The target is a carboxypeptidase regulatory-like domain-containing protein from Planctomycetaceae.

Target sequence, possibly a single domain: MITGRISGWMLCLVVLALGCGASEDEGKLPVVPASGTITVPGMETAGLTLLFLPADTTNTNAWSTVGADGRFDISTYDPGDGAAVGKYKVIISGGEGPLPEDDPRLAKIPAQYKDRDQTSWEIEITSDADSNHFDLSVE

Starting nanobody binder, numbered sequentially along the chain: QVQLVESGGGLVQAEGSLRLSCLVSGDTFRLYFVGWYRQAPGKQREFVARINPLGDTYYADSVRGRFTISKDNSKKTLYLQMGSLQPEDTAVYYCRLSFGDEYWGQGTQVTVSS

In silico complex, binder last:
Amino acid sequence: MITGRISGWMLCLVVLALGCGASEDEGKLPVVPASGTITVPGMETAGLTLLFLPADTTNTNAWSTVGADGRFDISTYDPGDGAAVGKYKVIISGGEGPLPEDDPRLAKIPAQYKDRDQTSWEIEITSDADSNHFDLSVE
Amino acid sequence: QVQLVESGGGLVQAEGSLRLSCLVSGDTFRLYFVGWYRQAPGKQREFVARINPLGDTYYADSVRGRFTISKDNSKKTLYLQMGSLQPEDTAVYYCRLSFGDEYWGQGTQVTVSS
């Protein structure tokens, strides 16, 4: 199963390591591309961070930075590589991404969408990459 | 169980340099957002710098160009290289590890004398 290029670059030590530049891939889960859009009425969403919190604790957390027009690609190990198959709760996060923690948009987002226990946002990533497109809306 | 231990604080003269370290216990360090925050007496804790899991870095405007954040995934250690220190940089510095949940260290004092 080929998941694309390995982007981890490591300096090789004099002592031979398992695969120069490939040691960070050991233990990685297979990931499937996934993307979507987020809509917050009356708000530009570019730069917000989304956290994808797996229901199965053996899966790895995923995240995204929202791009232009509310589009996002999900990342786990490399930019836009997707996430492991499974169910994820989704929250908007402050303080993890590029935005200042006092960005006024964060205060205007209802608290439920920032709380892993309260969020209504849940997605399921499947092995069929064409099905992994999700539309999230603040209501 | 995640534990964070800061070190490298101390007293330094203005224009001096310090390097802070934060050792993190746990198996998933590289997959977290990690950063430095600081709190001066009588003030709210404020953001200093952070790194996302991909290695992208972000800085508060007040430290951009003077401080450099970095990490070493194999050592599970977060660093803050602080240069051109000024008295207003005096604070307790905390490391933070987060992904939905957050974990904080106990803090290390940095004091910059004029």

Every structure and binding outcome here is a computer prediction, not a measurement.

## Mutant 1

Binder Y58, in CDR2, rests against target loop residues G97 and P98. True or false: Y58→W strengthens predicted binding.

False; it is essentially unchanged, and the starting design remains the baseline. Tryptophan meets the same residues, so its larger ring seems to add nothing useful.

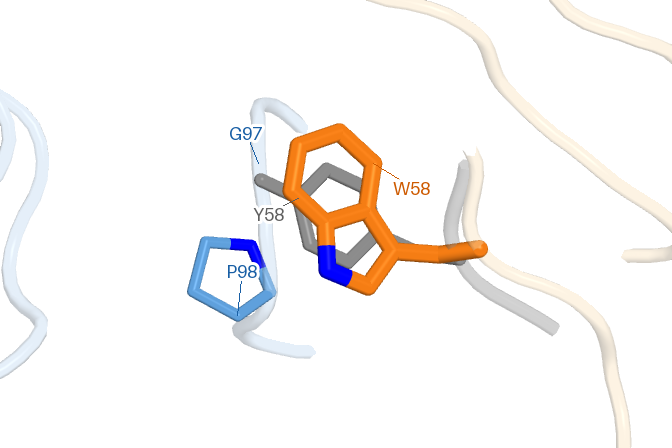
Y58→W beside target G97 and P98, with the old side chain gray, the new one orange and target residues blue. Only one of the repeated predictions is pictured each time, with dashes for its possible hydrogen bonds; the text goes by what most predictions agree on, which may be fewer bonds.

## Mutant 2

Binder N52 in CDR2 has no stable target contact, while R96 in CDR3 hydrogen-bonds to the backbone of target G95. Does N52→M + R96→K weaken or strengthen the modelled association?

It strengthens it, and both changes enter the baseline. M52 reaches target G97 and P98, while K96 only grazes target E101. Binder F99 and G100 gain backbone hydrogen bonds to target E96, though binder R50 and Y58 lose some packing. Better nonpolar cover of the target loop may help, but neither change is tested alone.

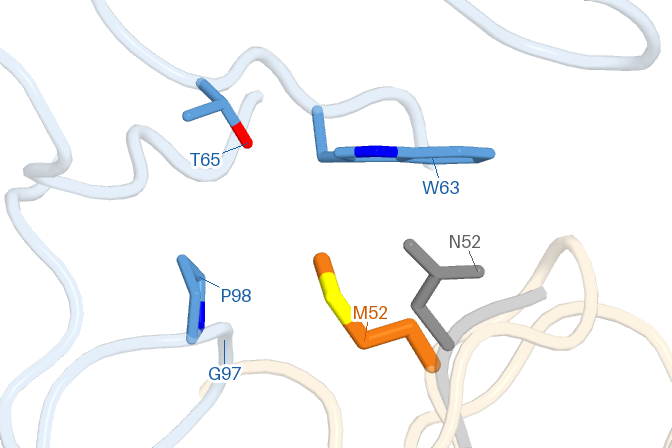
N52→M with target W63, T65, G97 and P98.

## Mutant 3

Binder F33 in CDR1 touches target L51, W63 and E96, and the backbone of binder G100 in CDR3 hydrogen-bonds to target E96. What is your call on F33→I + G100→L: keep, cut or indifferent?

Cut; predicted binding is far worse, and the binder can no longer be placed reliably. Isoleucine may fill the aromatic ring's space poorly, or leucine may crowd a loop that needs glycine's flexibility.

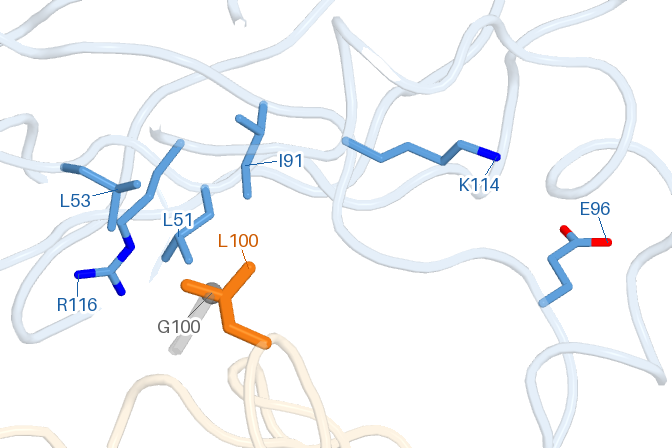
G100→L with target L51, L53, I91, E96 and R116.

## Mutant 4

Binder Y58 touches target P98. Binder F99, in CDR3, sits among target L51, L53, N61, A62 and W63, with a backbone hydrogen bond to target E96. True or false: Y58→A + F99→S strengthens predicted binding.

False; it becomes much weaker, with no dependable bound structure. Removing both rings probably strips away essential nonpolar surface, although this pair cannot show which matters more.

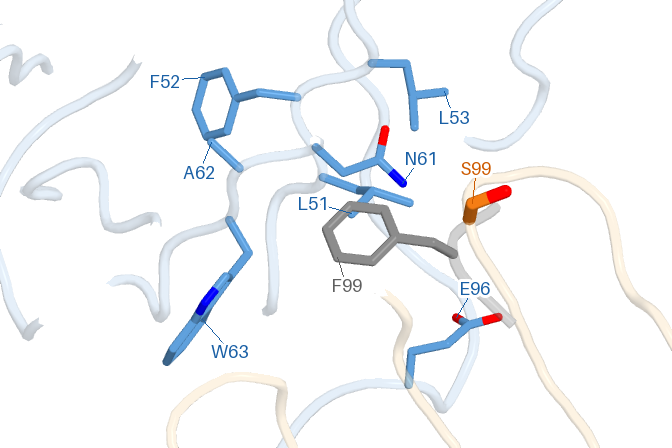
F99→S with target L51, L53, N61, A62, W63 and E96.

## Mutant 5

Binder L54, in CDR2, lies against target W63, Y77, D78 and P79, and binder Y58 against target P98. Is L54→D + Y58→L expected to weaken or strengthen the association?

Weaken it, so the baseline stands. L58 still reaches target P98, but D54 retains only target W63. A negative charge plausibly suits this largely nonpolar patch poorly, especially near target D78.

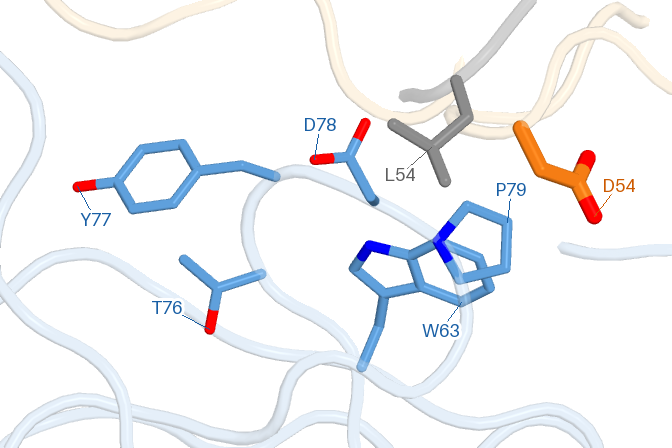
L54→D with target W63, Y77, D78 and P79.

## Mutant 6

Binder R30, in CDR1, just brushes target Y77. Keep, cut or indifferent on R30→Y?

Keep; predicted binding improves, making this the baseline. Y30 makes only glancing contact with target K28, and binder R50 regains a hydrogen bond to the backbone of target L99. The tyrosine's own contacts do not explain the gain, which may be indirect.

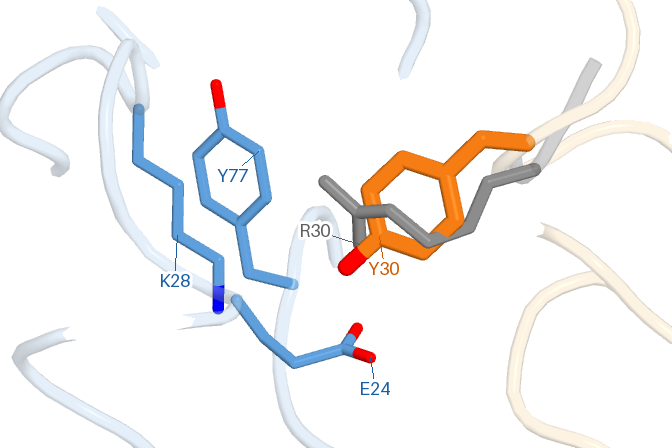
R30→Y with target E24, K28 and Y77.

## Mutant 7

Binder L54 covers target W63 and Y77 through P79, while binder F99 occupies the patch formed by target L51, L53 and N61 through W63. True or false: L54→I + F99→Y strengthens predicted binding.

False; it falls sharply. I54 holds only target W63 and P79, and Y99 only target N61, without the backbone bond to target E96. Binder P53 also loses target W63. The added hydroxyl may be unwelcome in a nonpolar site, and isoleucine's branching may fit less well than leucine's.

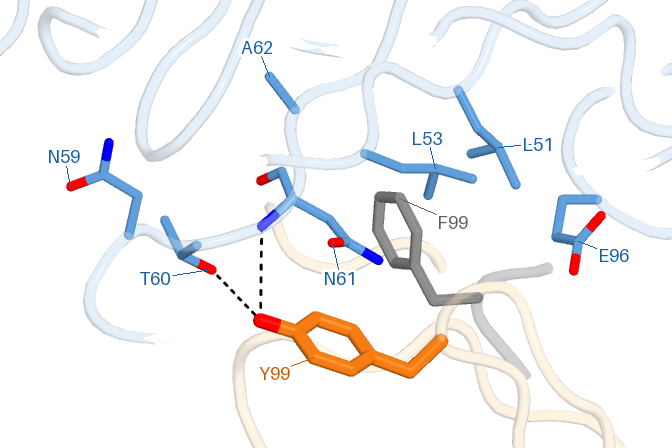
F99→Y with target L51, L53, N61, A62 and E96.

## Mutant 8

Binder Y32, in CDR1, grazes target N61, and binder L54 contacts target W63 and Y77 through P79. Does Y32→F + L54→F weaken or strengthen the computed association?

It weakens it. F32 has no lasting contact, while F54 keeps leucine's partners and adds target S75 and T76. Broader contact need not mean better fit: the ring may be too bulky, or the lost hydroxyl at binder position 32 may matter.

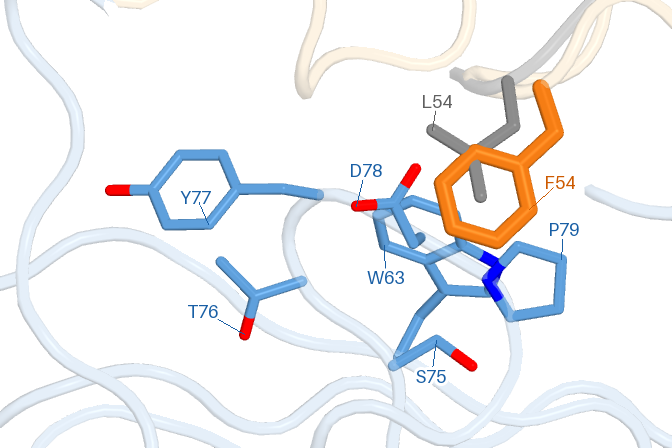
L54→F with target W63 and S75 through P79.

## Mutant 9

Binder L54 leans on target W63 and Y77 through P79, and binder Y58 on target P98. What is your call on L54→H + Y58→F: keep, cut or indifferent?

Cut; predicted binding worsens greatly. F58 touches target G97 and P98, but H54 loses target Y77 and D78. Binder R50's salt bridge to target E101 and binder F99's backbone bond to target E96 also disappear. Polar histidine may be a poor substitute for leucine, though the second change could contribute.

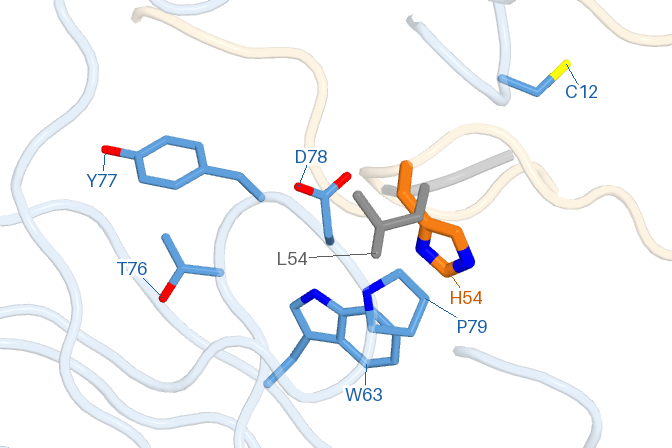
L54→H with target W63 and T76 through P79.

## Mutant 10

Binder L31, in CDR1, sits against target Y77. True or false: L31→H strengthens predicted binding.

False; it gets weaker. Histidine keeps target Y77 and adds target T60, so lost contact is not the explanation. A nonpolar side chain probably suits the neighboring tyrosine ring better.

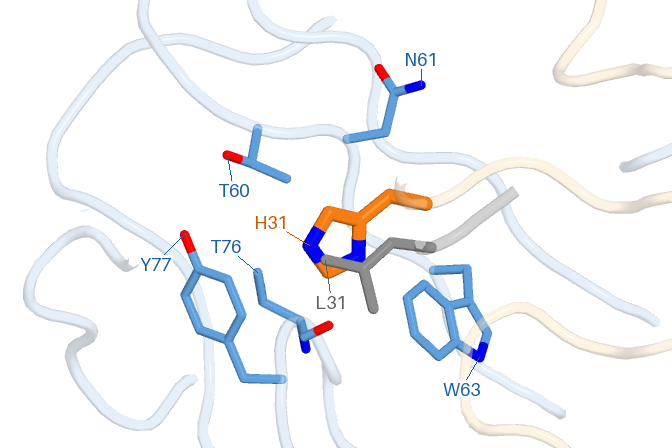
L31→H with target T60, N61, W63 and Y77.

## Mutant 11

Binder F99 nestles among target L51, L53, N61, A62 and W63, its backbone bonded to target E96. Does F99→S alone weaken or strengthen the modelled association?

It weakens it drastically, leaving the binder's position uncertain. This change is therefore enough to produce the kind of collapse seen in mutant 4. Small, polar serine presumably cannot replace a ring that anchors the binder on the target's strands.

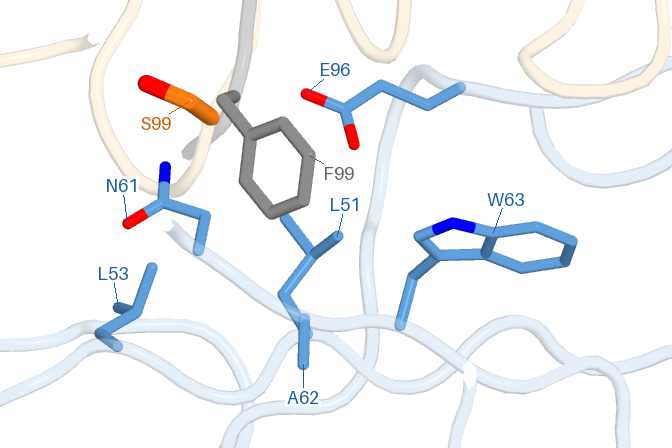
F99→S with target L51, L53, N61, A62, W63 and E96.

## Mutant 12

Binder L31 contacts target Y77, and binder Y32 lightly touches target N61. Keep, cut or indifferent on L31→R + Y32→V?

Cut; predicted binding worsens. R31 meets target T60 and Y77, V32 has no consistent partner, and binder R50 loses its bond to the target L99 backbone. As with histidine, a more polar residue at binder position 31 may be unfavorable, but the valine could share responsibility.

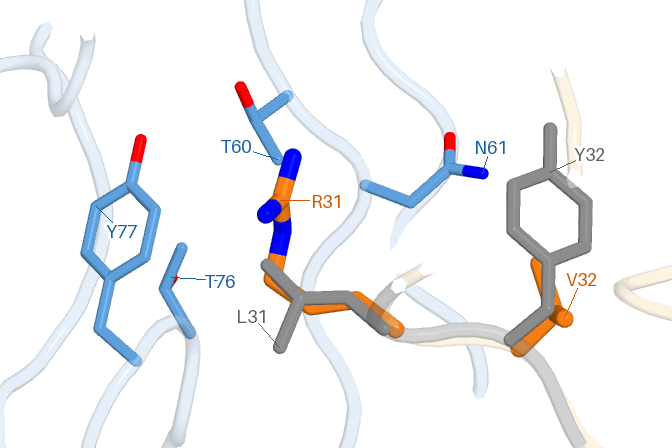
L31→R + Y32→V with target T60, N61, T76 and Y77.

## Mutant 13

Binder M52 lies against target G97 and P98, and binder L54 against target W63 and Y77 through P79. True or false: M52→N + L54→F strengthens predicted binding.

False; it is far weaker. N52 makes no stable contact, F54 trades target Y77 for S75, and binder F99 loses its backbone bond to target E96. The drop exceeds that of mutant 8, which also carries L54→F, hinting that methionine's packing is valuable.

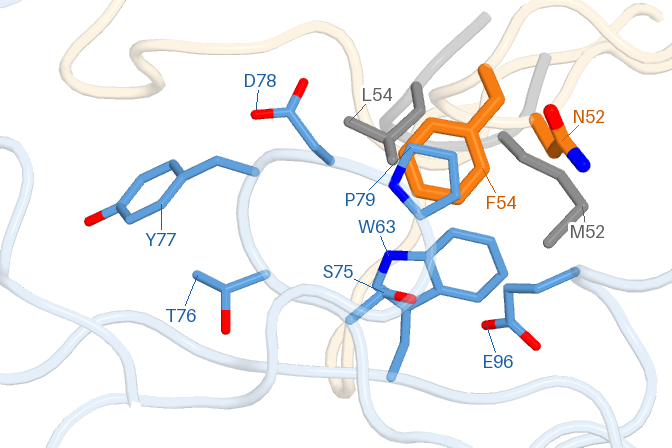
M52→N + L54→F with target W63, S75 through P79, and E96.

## Mutant 14

Binder T28, in CDR1, has no persistent contact with the target. Is T28→N expected to weaken or strengthen the association?

Weaken it, and by a large margin. Asparagine has no persistent contact either, so the interface offers no explanation. An effect on the shape of CDR1 is one possibility.

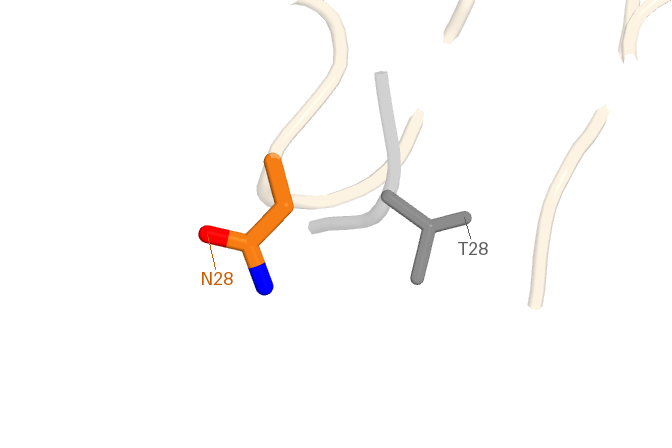
T28→N, with no target residue close enough to be drawn.

## Mutant 15

Binder Y30 brushes target K28. Binder R50, in CDR2, hydrogen-bonds to the backbones of target G95, G97 and L99 and forms a salt bridge with target E101. What is your call on Y30→R + R50→G: keep, cut or indifferent?

Keep; predicted binding improves, and this becomes the baseline. R30 grazes target E26, and G50 has no stable contact. Binder F33 and Y58 now touch target G97, with Y58 also hydrogen-bonding to its backbone. Binder M52 loses target G97, and binder framework residue Y37 loses its packing with target E101.

Restoring R30 leaves R50→G as the only difference from mutant 2, which this design surpasses, pointing to glycine as the useful change. Removing the long arginine may let the target loop settle against the binder's rings.

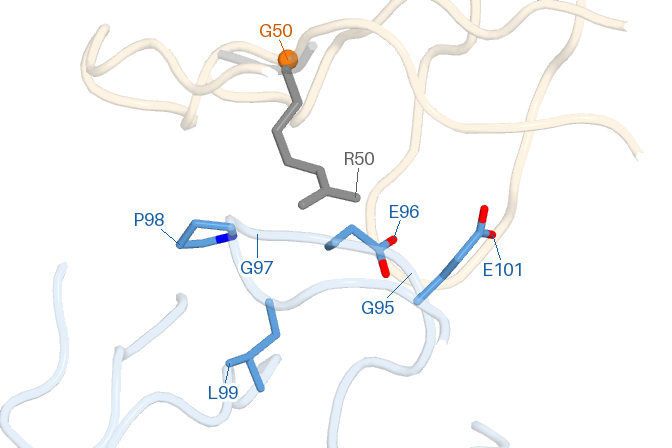
R50→G with target G95 through L99, and E101.

## Mutant 16

Binder R30 is in light contact with target E26, while binder F33 touches target T49, L51, W63, E96 and G97. True or false: R30→K + F33→V strengthens predicted binding.

False; it is much weaker, and no reliable complex emerges. Lysine preserves the charge, so the lost ring is the likelier cause. That agrees with mutant 3, although neither mutant changes F33 alone.

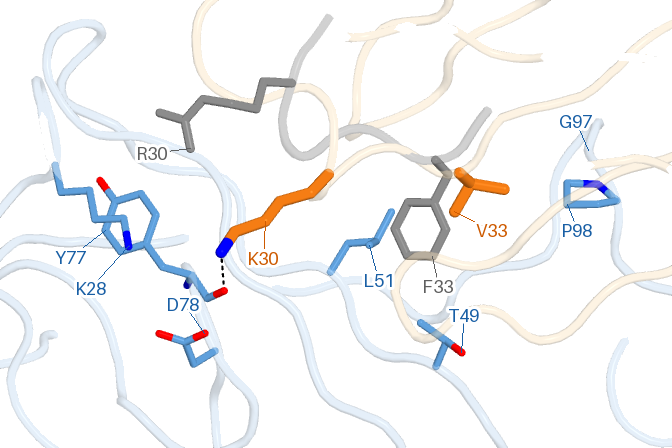
R30→K + F33→V with target K28, T49, L51, Y77, G97 and P98.

## The resulting design

Mutant 15 is the best overall, with a confidently modelled interface and far better predicted binding than the start. Its net changes are R50→G + N52→M + R96→K.

Final sequence: QVQLVESGGGLVQAEGSLRLSCLVSGDTFRLYFVGWYRQAPGKQREFVAGIMPLGDTYYADSVRGRFTISKDNSKKTLYLQMGSLQPEDTAVYYCKLSFGDEYWGQGTQVTVSS

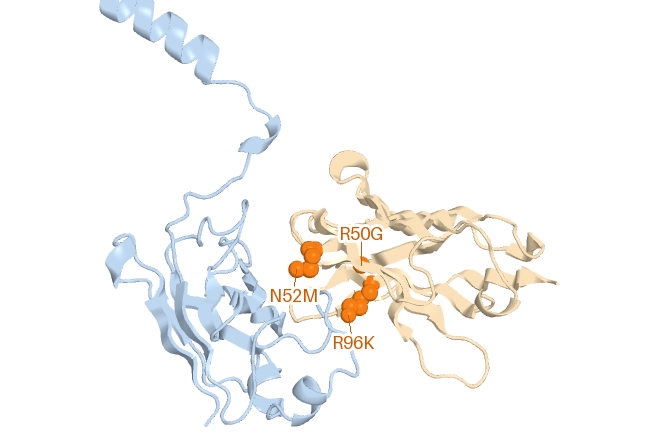
The final complex, with the target pale blue, the binder pale orange and side chains that differ from the start as orange spheres.

## What the target wants

The predictions favor nonpolar side chains around target W63. Binder F99, against target L51, L53 and W63, is the best-supported anchor, and binder F33 appears to need its ring too. Leucine is preferred at binder position 31, beside target Y77, and apparently at 54, beside target W63 and P79, although every replacement there comes with a second change.

Along the target's G95 to P98 loop, the predictions favor glycine at binder position 50, with methionine at 52 and tyrosine at 58 against target P98. The best design also hydrogen-bonds to target E96 through binder S98 and the backbones of F99 and G100, and pairs binder D101 with target R116 in a salt bridge.

The predictions argue against shrinking binder F33 or F99, adding a hydroxyl at 99, placing polar or charged residues at 31 or 54, and putting asparagine at 28. Extra contacts alone are a poor guide, since some mutants gain them and fare worse, while the best design gives up a salt bridge.